# Mutating a minibinder against ribosome-binding factor A

The target was ribosome-binding factor A from the FCB group.

Target sequence: MNPRRTQQIANRIQMLVSEILQREISDPRLNTLVVNRVELARDGSFARVYVSSYQTDIDADDVQKVLKKASGFIRKNLAGKLDMRIVPALRFQWDNSVKEGEEILSAIRKLNAEES

Starting binder: PLIAERFDILKAEIDEEFGMLPVVLRNEDGRIFRYAVDEEEDGFEIDPVGTDDASKEDIRLARLAALELAEEAFAQ

Predicted complex (target, then binder):
Amino acid sequence: MNPRRTQQIANRIQMLVSEILQREISDPRLNTLVVNRVELARDGSFARVYVSSYQTDIDADDVQKVLKKASGFIRKNLAGKLDMRIVPALRFQWDNSVKEGEEILSAIRKLNAEES
Amino acid sequence: PLIAERFDILKAEIDEEFGMLPVVLRNEDGRIFRYAVDEEEDGFEIDPVGTDDASKEDIRLARLAALELAEEAFAQ
């Protein structure tokens, strides 16, 4: 599969998984997640789905465990919407970039407050 | 004897970009078994991603072949 088509399918998976999380799942640990991006293998067998949450008190390890248990349901729902012969295995990965940025900003604020 | 020797191995090389193993097998009946394999701390996660209809026994053998190939590929 050429890189352009691979990226087109990855973008579609991002949109569909976002929709499934928001509309087909009632668990608040999952239906508040943001799908930041999807990486799709060229043969279509794997999709790495990067997720995060705007909620700073969310337990990323707990969410990943719940996502792993729900991955079959999510993939089955995706299969009905993607309309492709090969539907990738979904591997969810927590995107730490938002949490890391807030932790750095919080540490900076604490240091500034103490110096004052 | 290796179970994977009972199959035509169409694909079983690690995808370097993803660090995961796509496995594509063809059995004696010409049925295709596609797996996505990921390495975990205590073994492998093997997901079927496009397997033809087959008997439970043929599926069981194909999954075992995929496990053998994963053990070899990730041992490198």
């Amino acid at each position: 599969m050429n890189p352009r088509r691979t990226q087109q399918i990855a973008n579609r998976i991002q949109m569909l998984v976002s929709e499934i999380l928001q509309r087909e799942i009632s668990d608040p640990r999952l239906n508040t997640l943001v799908v930041n991006r999807v990486e799709l293998a060229r043969d279509g067998s794997f999709a790495r789905v990067y997720v995060s949450s705007y909620q700073t008190d969310i337990d990323a390890d707990d969410v990943q465990k719940v996502l792993k248990k729900a991955s079959g349901f999510i993939r089955k729902n995706l299969a009905g919407k993607l309309d492709m012969r090969i539907v990738p295995a979904l591997r969810f990965q927590w995107d730490n970039s938002v949490k890391e940025g807030e932790e750095i900003l919080s540490a900076i604020r604490k240091l500034n407050a103490e110096e004052s | 004897p290796l179970i994977a020797e009972r199959f035509d191995i169409l694909k079983a090389e690690i995808d370097e970009e993803f660090g995961m193993l796509p496995v594509v097998l063809r059995n004696e009946d010409g049925r295709i078994f596609r797996y996505a394999v990921d390495e975990e701390e205590d073994g492998f996660e093997i997901d079927p991603v496009g397997t033809d209809d087959a008997s439970k026994e043929d599926i069981r053998l194909a999954r075992l072949a995929a496990l053998e190939l994963a053990e070899e590929a990730f041992a490198q």

All structures and binding effects described here were predicted by computation rather than measured in a lab.

## Trial 1: A36G

With A36G, predicted binding was weaker, and the starting design remained the running best. A36, in the binder's third strand, had rested against the target's F46, while the glycine variant could not be placed reliably on the target. Glycine removes alanine's methyl group and makes a strand more flexible, so either lost packing or a looser backbone could have been responsible.

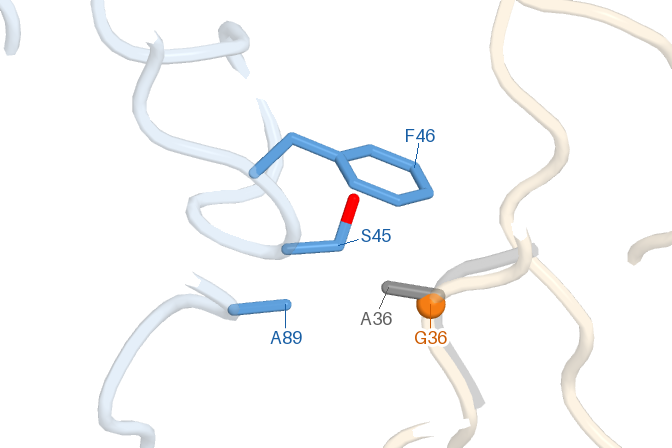
A36G is shown with the old side chain in gray, the new in orange, and target residues S45, F46 and A89 in blue. Only one of the repeated predictions is pictured each time, with dashes for its possible hydrogen bonds; the discussion ignores those that don't recur across predictions.

## Trial 2: F18Q+P22M

The calculation strongly disfavored F18Q+P22M, and both mutations were dropped. The binder's loop residue F18 had nestled against target residues E39, L40, A41 and R48, with a backbone hydrogen bond to R48. P22, in the second strand, had touched the target's F46. The variant had no dependable binding geometry. Replacing a well-surrounded aromatic ring with a polar amide was a plausible cause, but its effect could not be separated from that of losing the rigid proline.

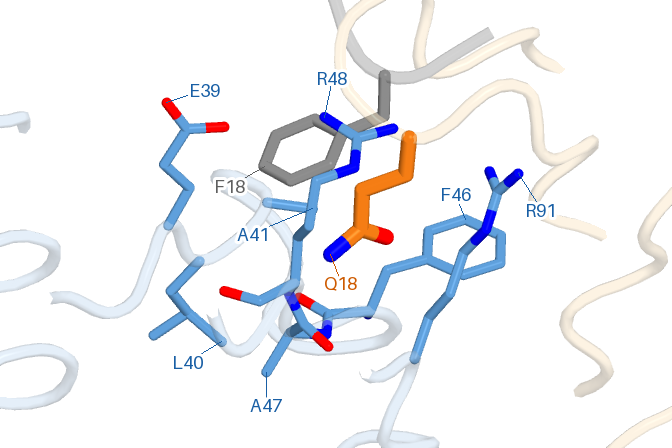
F18Q is shown with target residues E39, L40, A41, F46, A47, R48 and R91, with the variant laid onto the earlier design's pose.

## Trial 3: P48E

Computed binding went up with P48E, making this the running best. Proline and glutamate at this fourth-strand position both made a backbone hydrogen bond to the target's R75. The differences lay elsewhere: binder D52 gained a salt bridge with target R85, and binder D38 stopped packing against target R91. Removing proline's constraint may have let the strand and the following loop settle differently.

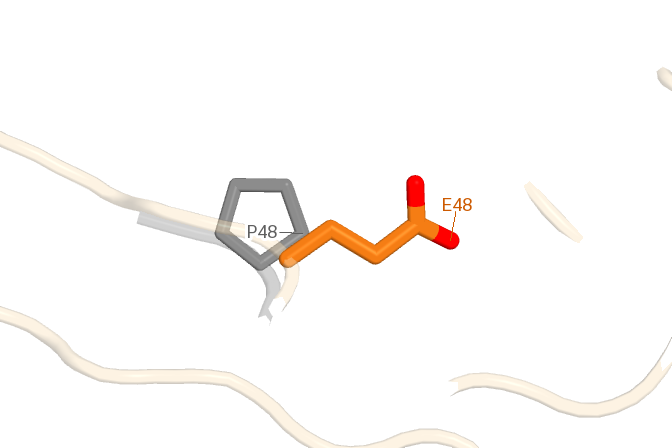
P48E is shown with no target residue close enough to draw.

## Trial 4: V49A

V49A made predicted binding much weaker and was discarded. In the running best, this fourth-strand valine lay against the target's A89 and shared a backbone-to-backbone hydrogen bond with its V87. With alanine, the binder's placement became uncertain. Valine's branched side chain probably both filled a hydrophobic space and favored the extended backbone needed for that hydrogen bond.

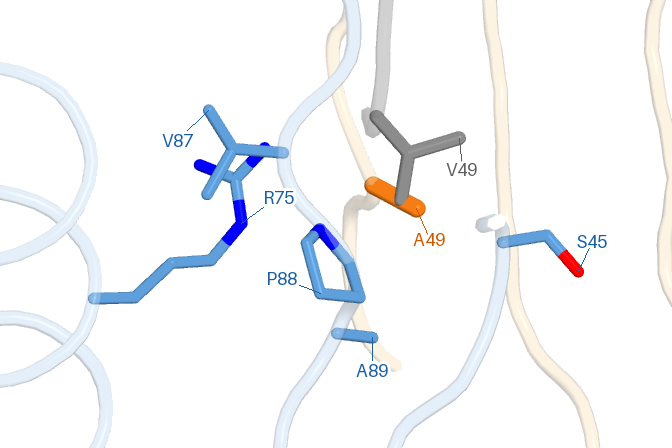
V49A is shown with target residues S45, R75, V87, P88 and A89.

## Trial 5: E45Y

E45Y was computed to be unfavorable, so the running best stood. The binder's E45, also in the fourth strand, had formed salt bridges with target K68 and R91 while lying against R91. Tyrosine preserved the packing but, being neutral, gave up the salt bridges. Its ring apparently offered too little in return.

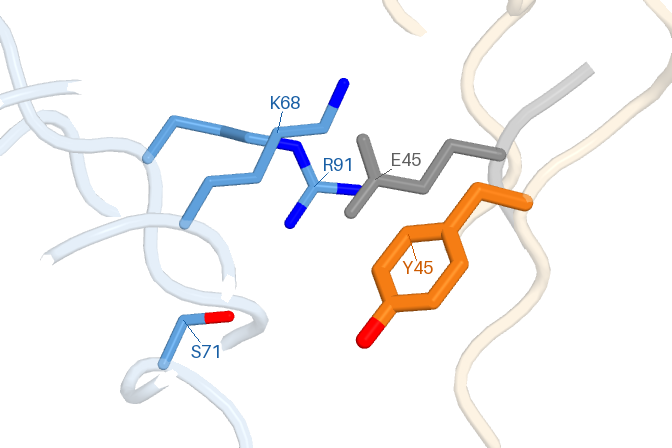
E45Y is shown with target residues K68, S71 and R91.

## Trial 6: E45R

The charge reversal E45R was favored by the calculation and joined the running best. Like tyrosine, arginine gave up the salt bridges, but it lay along both K68 and R91 of the target and hydrogen-bonded to S71 in a target helix. The added packing and hydrogen bond seem to have outweighed the cost of a positive charge near R91. Long, flexible side chains can contribute through their reach as well as their charge.

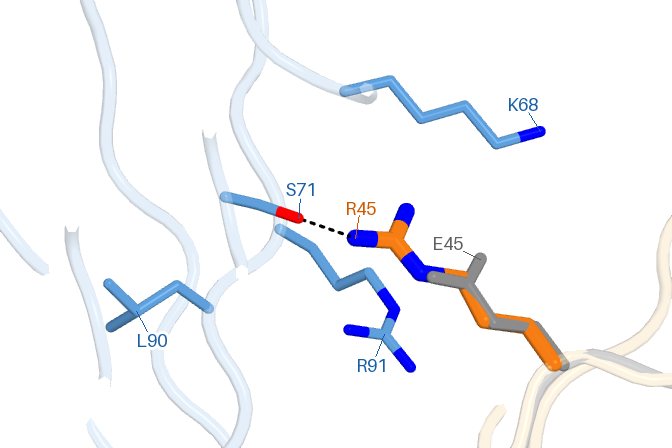
E45R is shown with target residues K68, S71, L90 and R91.

## Trial 7: E48P

Restoring proline with E48P sent computed binding down, and the running best kept its glutamate. The backbone hydrogen bond to the target's R75 was present either way. The result agreed with trial 3, although the contacts did not explain it.

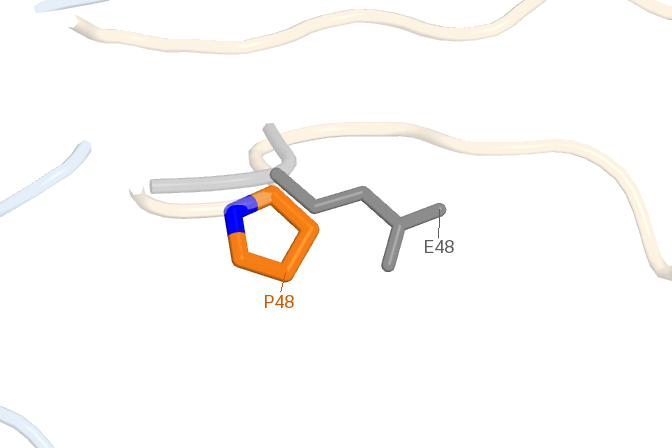
E48P is shown with no target residue near enough to include.

## Trial 8: E17N

E17N left predicted binding about the same and was not kept. In this binder loop, glutamate had only grazed the target's R48, and asparagine brushed both R48 and E39. Contacts this light probably gave the side chain little influence.

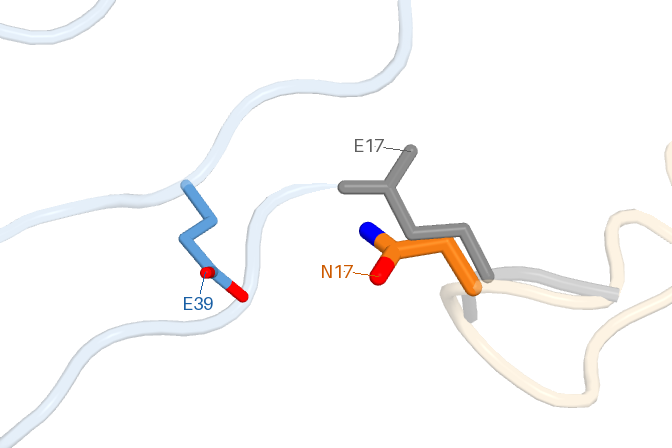
E17N is shown with target residue E39.

## Trial 9: D47E+V49I

Predicted binding was stronger with D47E+V49I, and both fourth-strand mutations were carried forward. Binder E47 retained aspartate's contact with target A89 and its salt bridge to R91, and added a salt bridge to R75.

Binder I49 sat against target S45 and A89, as valine had, and also reached R75. Valine's backbone hydrogen bond with target V87 gave way to one with R75, while binder E48 lost its own bond to R75. Each mutation added a carbon without changing chemical character, which may have improved the fit, but neither was tested alone.

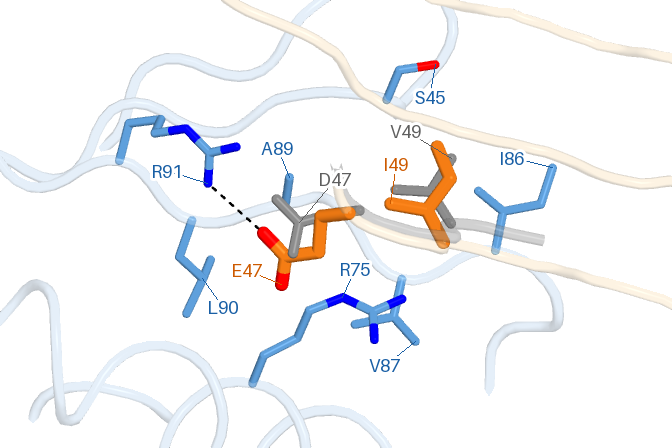
D47E+V49I is shown with target residues S45, R75, I86, V87, A89, L90 and R91.

## Trial 10: G50Y

The calculation disfavored G50Y, leaving the running best unchanged. Glycine at this fourth-strand position had made no lasting contact, whereas tyrosine leaned on the target's R85. Binder R34 also gained a salt bridge with target D43, and binder E48 recovered its backbone hydrogen bond to target R75. These added contacts did not account for the decline.

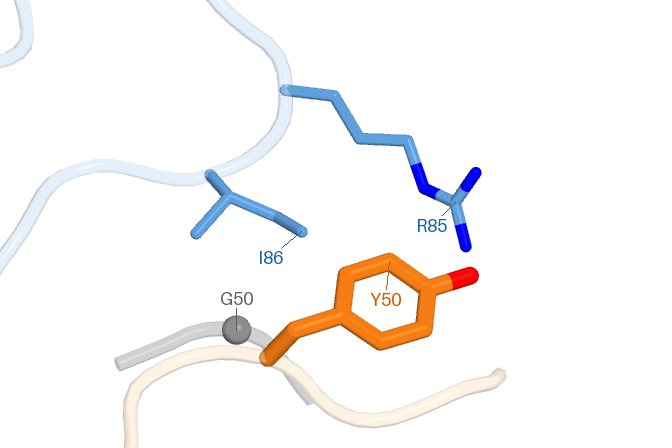
G50Y is shown with target residues R85 and I86.

## Trial 11: V37I+E48P+G50Y

The combination V37I+E48P+G50Y was computed to be favorable and became the running best. Before and after, binder position 37 in the third strand only skimmed target F46, and position 48 only skimmed target R75. The clear difference was at position 50, where glycine had lacked a steady partner and tyrosine now rested against the target's I86.

E48P and G50Y had each been disfavored alone, although E48P was tested on an earlier design. Here the tyrosine met hydrophobic I86 instead of charged R85, perhaps because proline or the new isoleucine shifted the strand. The benefit could not be assigned to any single mutation.

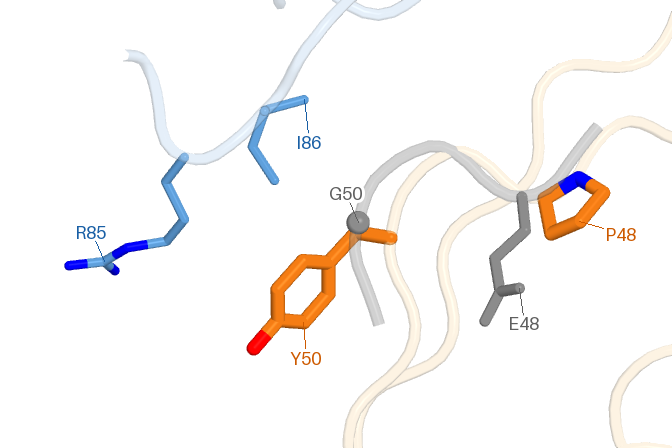
G50Y and E48P are shown with target residues R85 and I86.

## Trial 12: D53E+I59L

Computed binding hardly moved with D53E+I59L, and the pair was set aside. Neither binder position, 53 in a loop or 59 in the helix, held a steady contact with the target before or after these conservative swaps. Binder Y50 picked up a contact with target R85, without evident benefit.

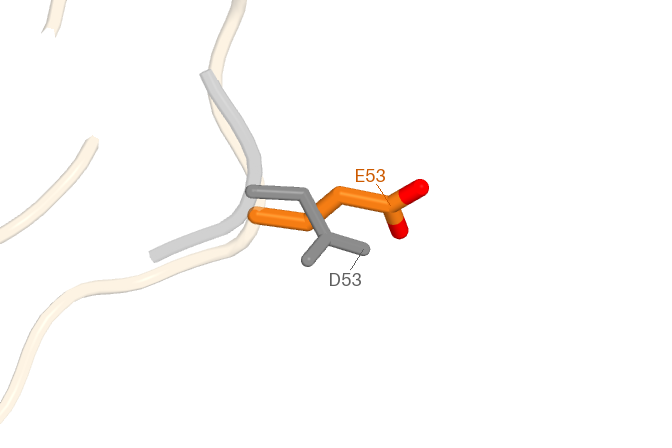
D53E is shown with no target residue within drawing range.

## Trial 13: D38Q+E40Y

D38Q+E40Y drove computed binding sharply down and was rejected. The binder's third-strand D38 had lain against target R91 and formed a salt bridge with it, while E40 in the following loop had paired with target K68. With both acids replaced by neutral residues, no reliable complex emerged. This basic patch probably needed a negative partner, especially with the binder's R45 already nearby, though the separate cost of each mutation remained unknown.

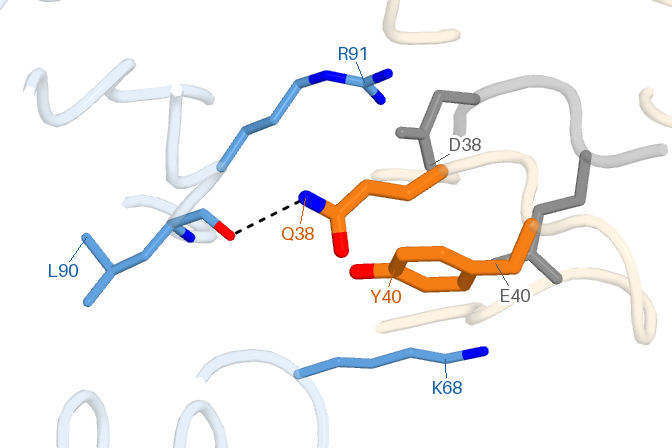
D38Q+E40Y is shown with target residues K68, L90 and R91.

## Trial 14: R34N

Predicted binding was far weaker with R34N, so arginine stayed. This third-strand residue had made only glancing contact with target S45 and I86, and asparagine still brushed I86. Elsewhere, the like charges of binder R45 and target K68 were no longer close. These small changes did not explain so large a loss, and arginine may have had a role in supporting the binder's own structure.

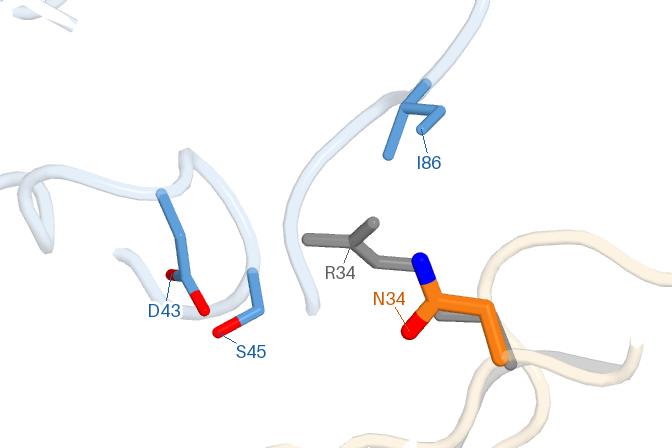
R34N is shown with target residues D43, S45 and I86.

## Trial 15: K11R

K11R was roughly neutral in the calculation and was not adopted. In the binder's first strand, arginine kept lysine's salt bridge with target D43 and added packing against it. Binder Y50 also gained packing and a hydrogen bond with target R85. Either positive side chain appeared adequate opposite D43.

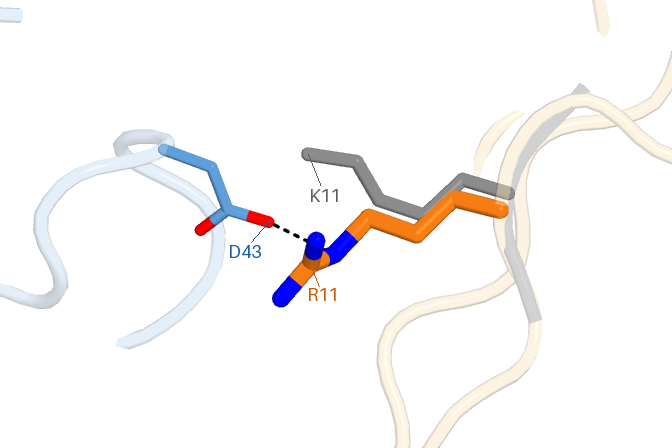
K11R is shown with target residue D43.

## Trial 16: P1H+I59L

P1H+I59L made no appreciable difference to predicted binding, and the running best was retained. Neither the binder's N-terminal residue nor helix position 59 consistently touched the target in either version, which fit the flat result.

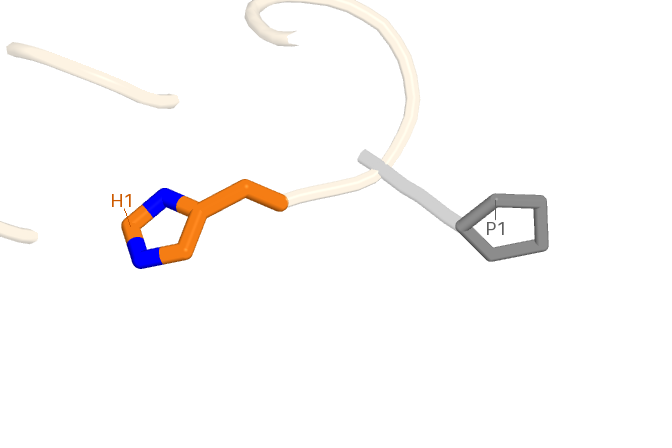
P1H is shown with the old binder laid onto the new pose and no target residue close enough to draw.

## The final design: V37I+E45R+D47E+V49I+G50Y

The best design overall came from trial 11, where position 48 returned to its original proline. Its predicted binding was far stronger than that of the starting design, and its interface was modelled with confidence.

Final binder: PLIAERFDILKAEIDEEFGMLPVVLRNEDGRIFRYAIDEEEDGFRIEPIYTDDASKEDIRLARLAALELAEEAFAQ

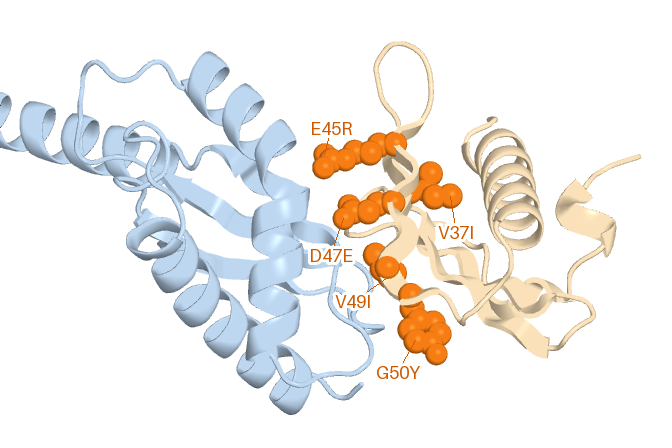
The final complex is shown with the target in pale blue, the binder in pale orange, and side chains that differ from the start as orange spheres.

## What this target wanted from a binder

The predictions favored hydrophobic cover for the target's F46, supplied by binder F18, M20, P22 and A36. Along the binder's fourth strand, they favored a branched hydrophobic residue at 49 against target A89, with isoleucine doing best alongside glutamate at 47. Tyrosine at 50 was favored only in a combination where it met target I86.

Around those contacts, the favored design placed acids at binder positions 38, 40 and 47 opposite target K68 and R91, and either lysine or arginine at 11 served opposite target D43. At binder position 45, arginine was preferred to glutamate or tyrosine, plausibly for its packing and its hydrogen bond to target S71.

The calculations argued against shrinking binder residues 36 or 49, replacing F18 and P22 together, neutralizing D38 and E40 together, or exchanging R34 for asparagine. They offered little reason to alter binder positions 1, 17, 53 or 59, which had faint contact with the target at most.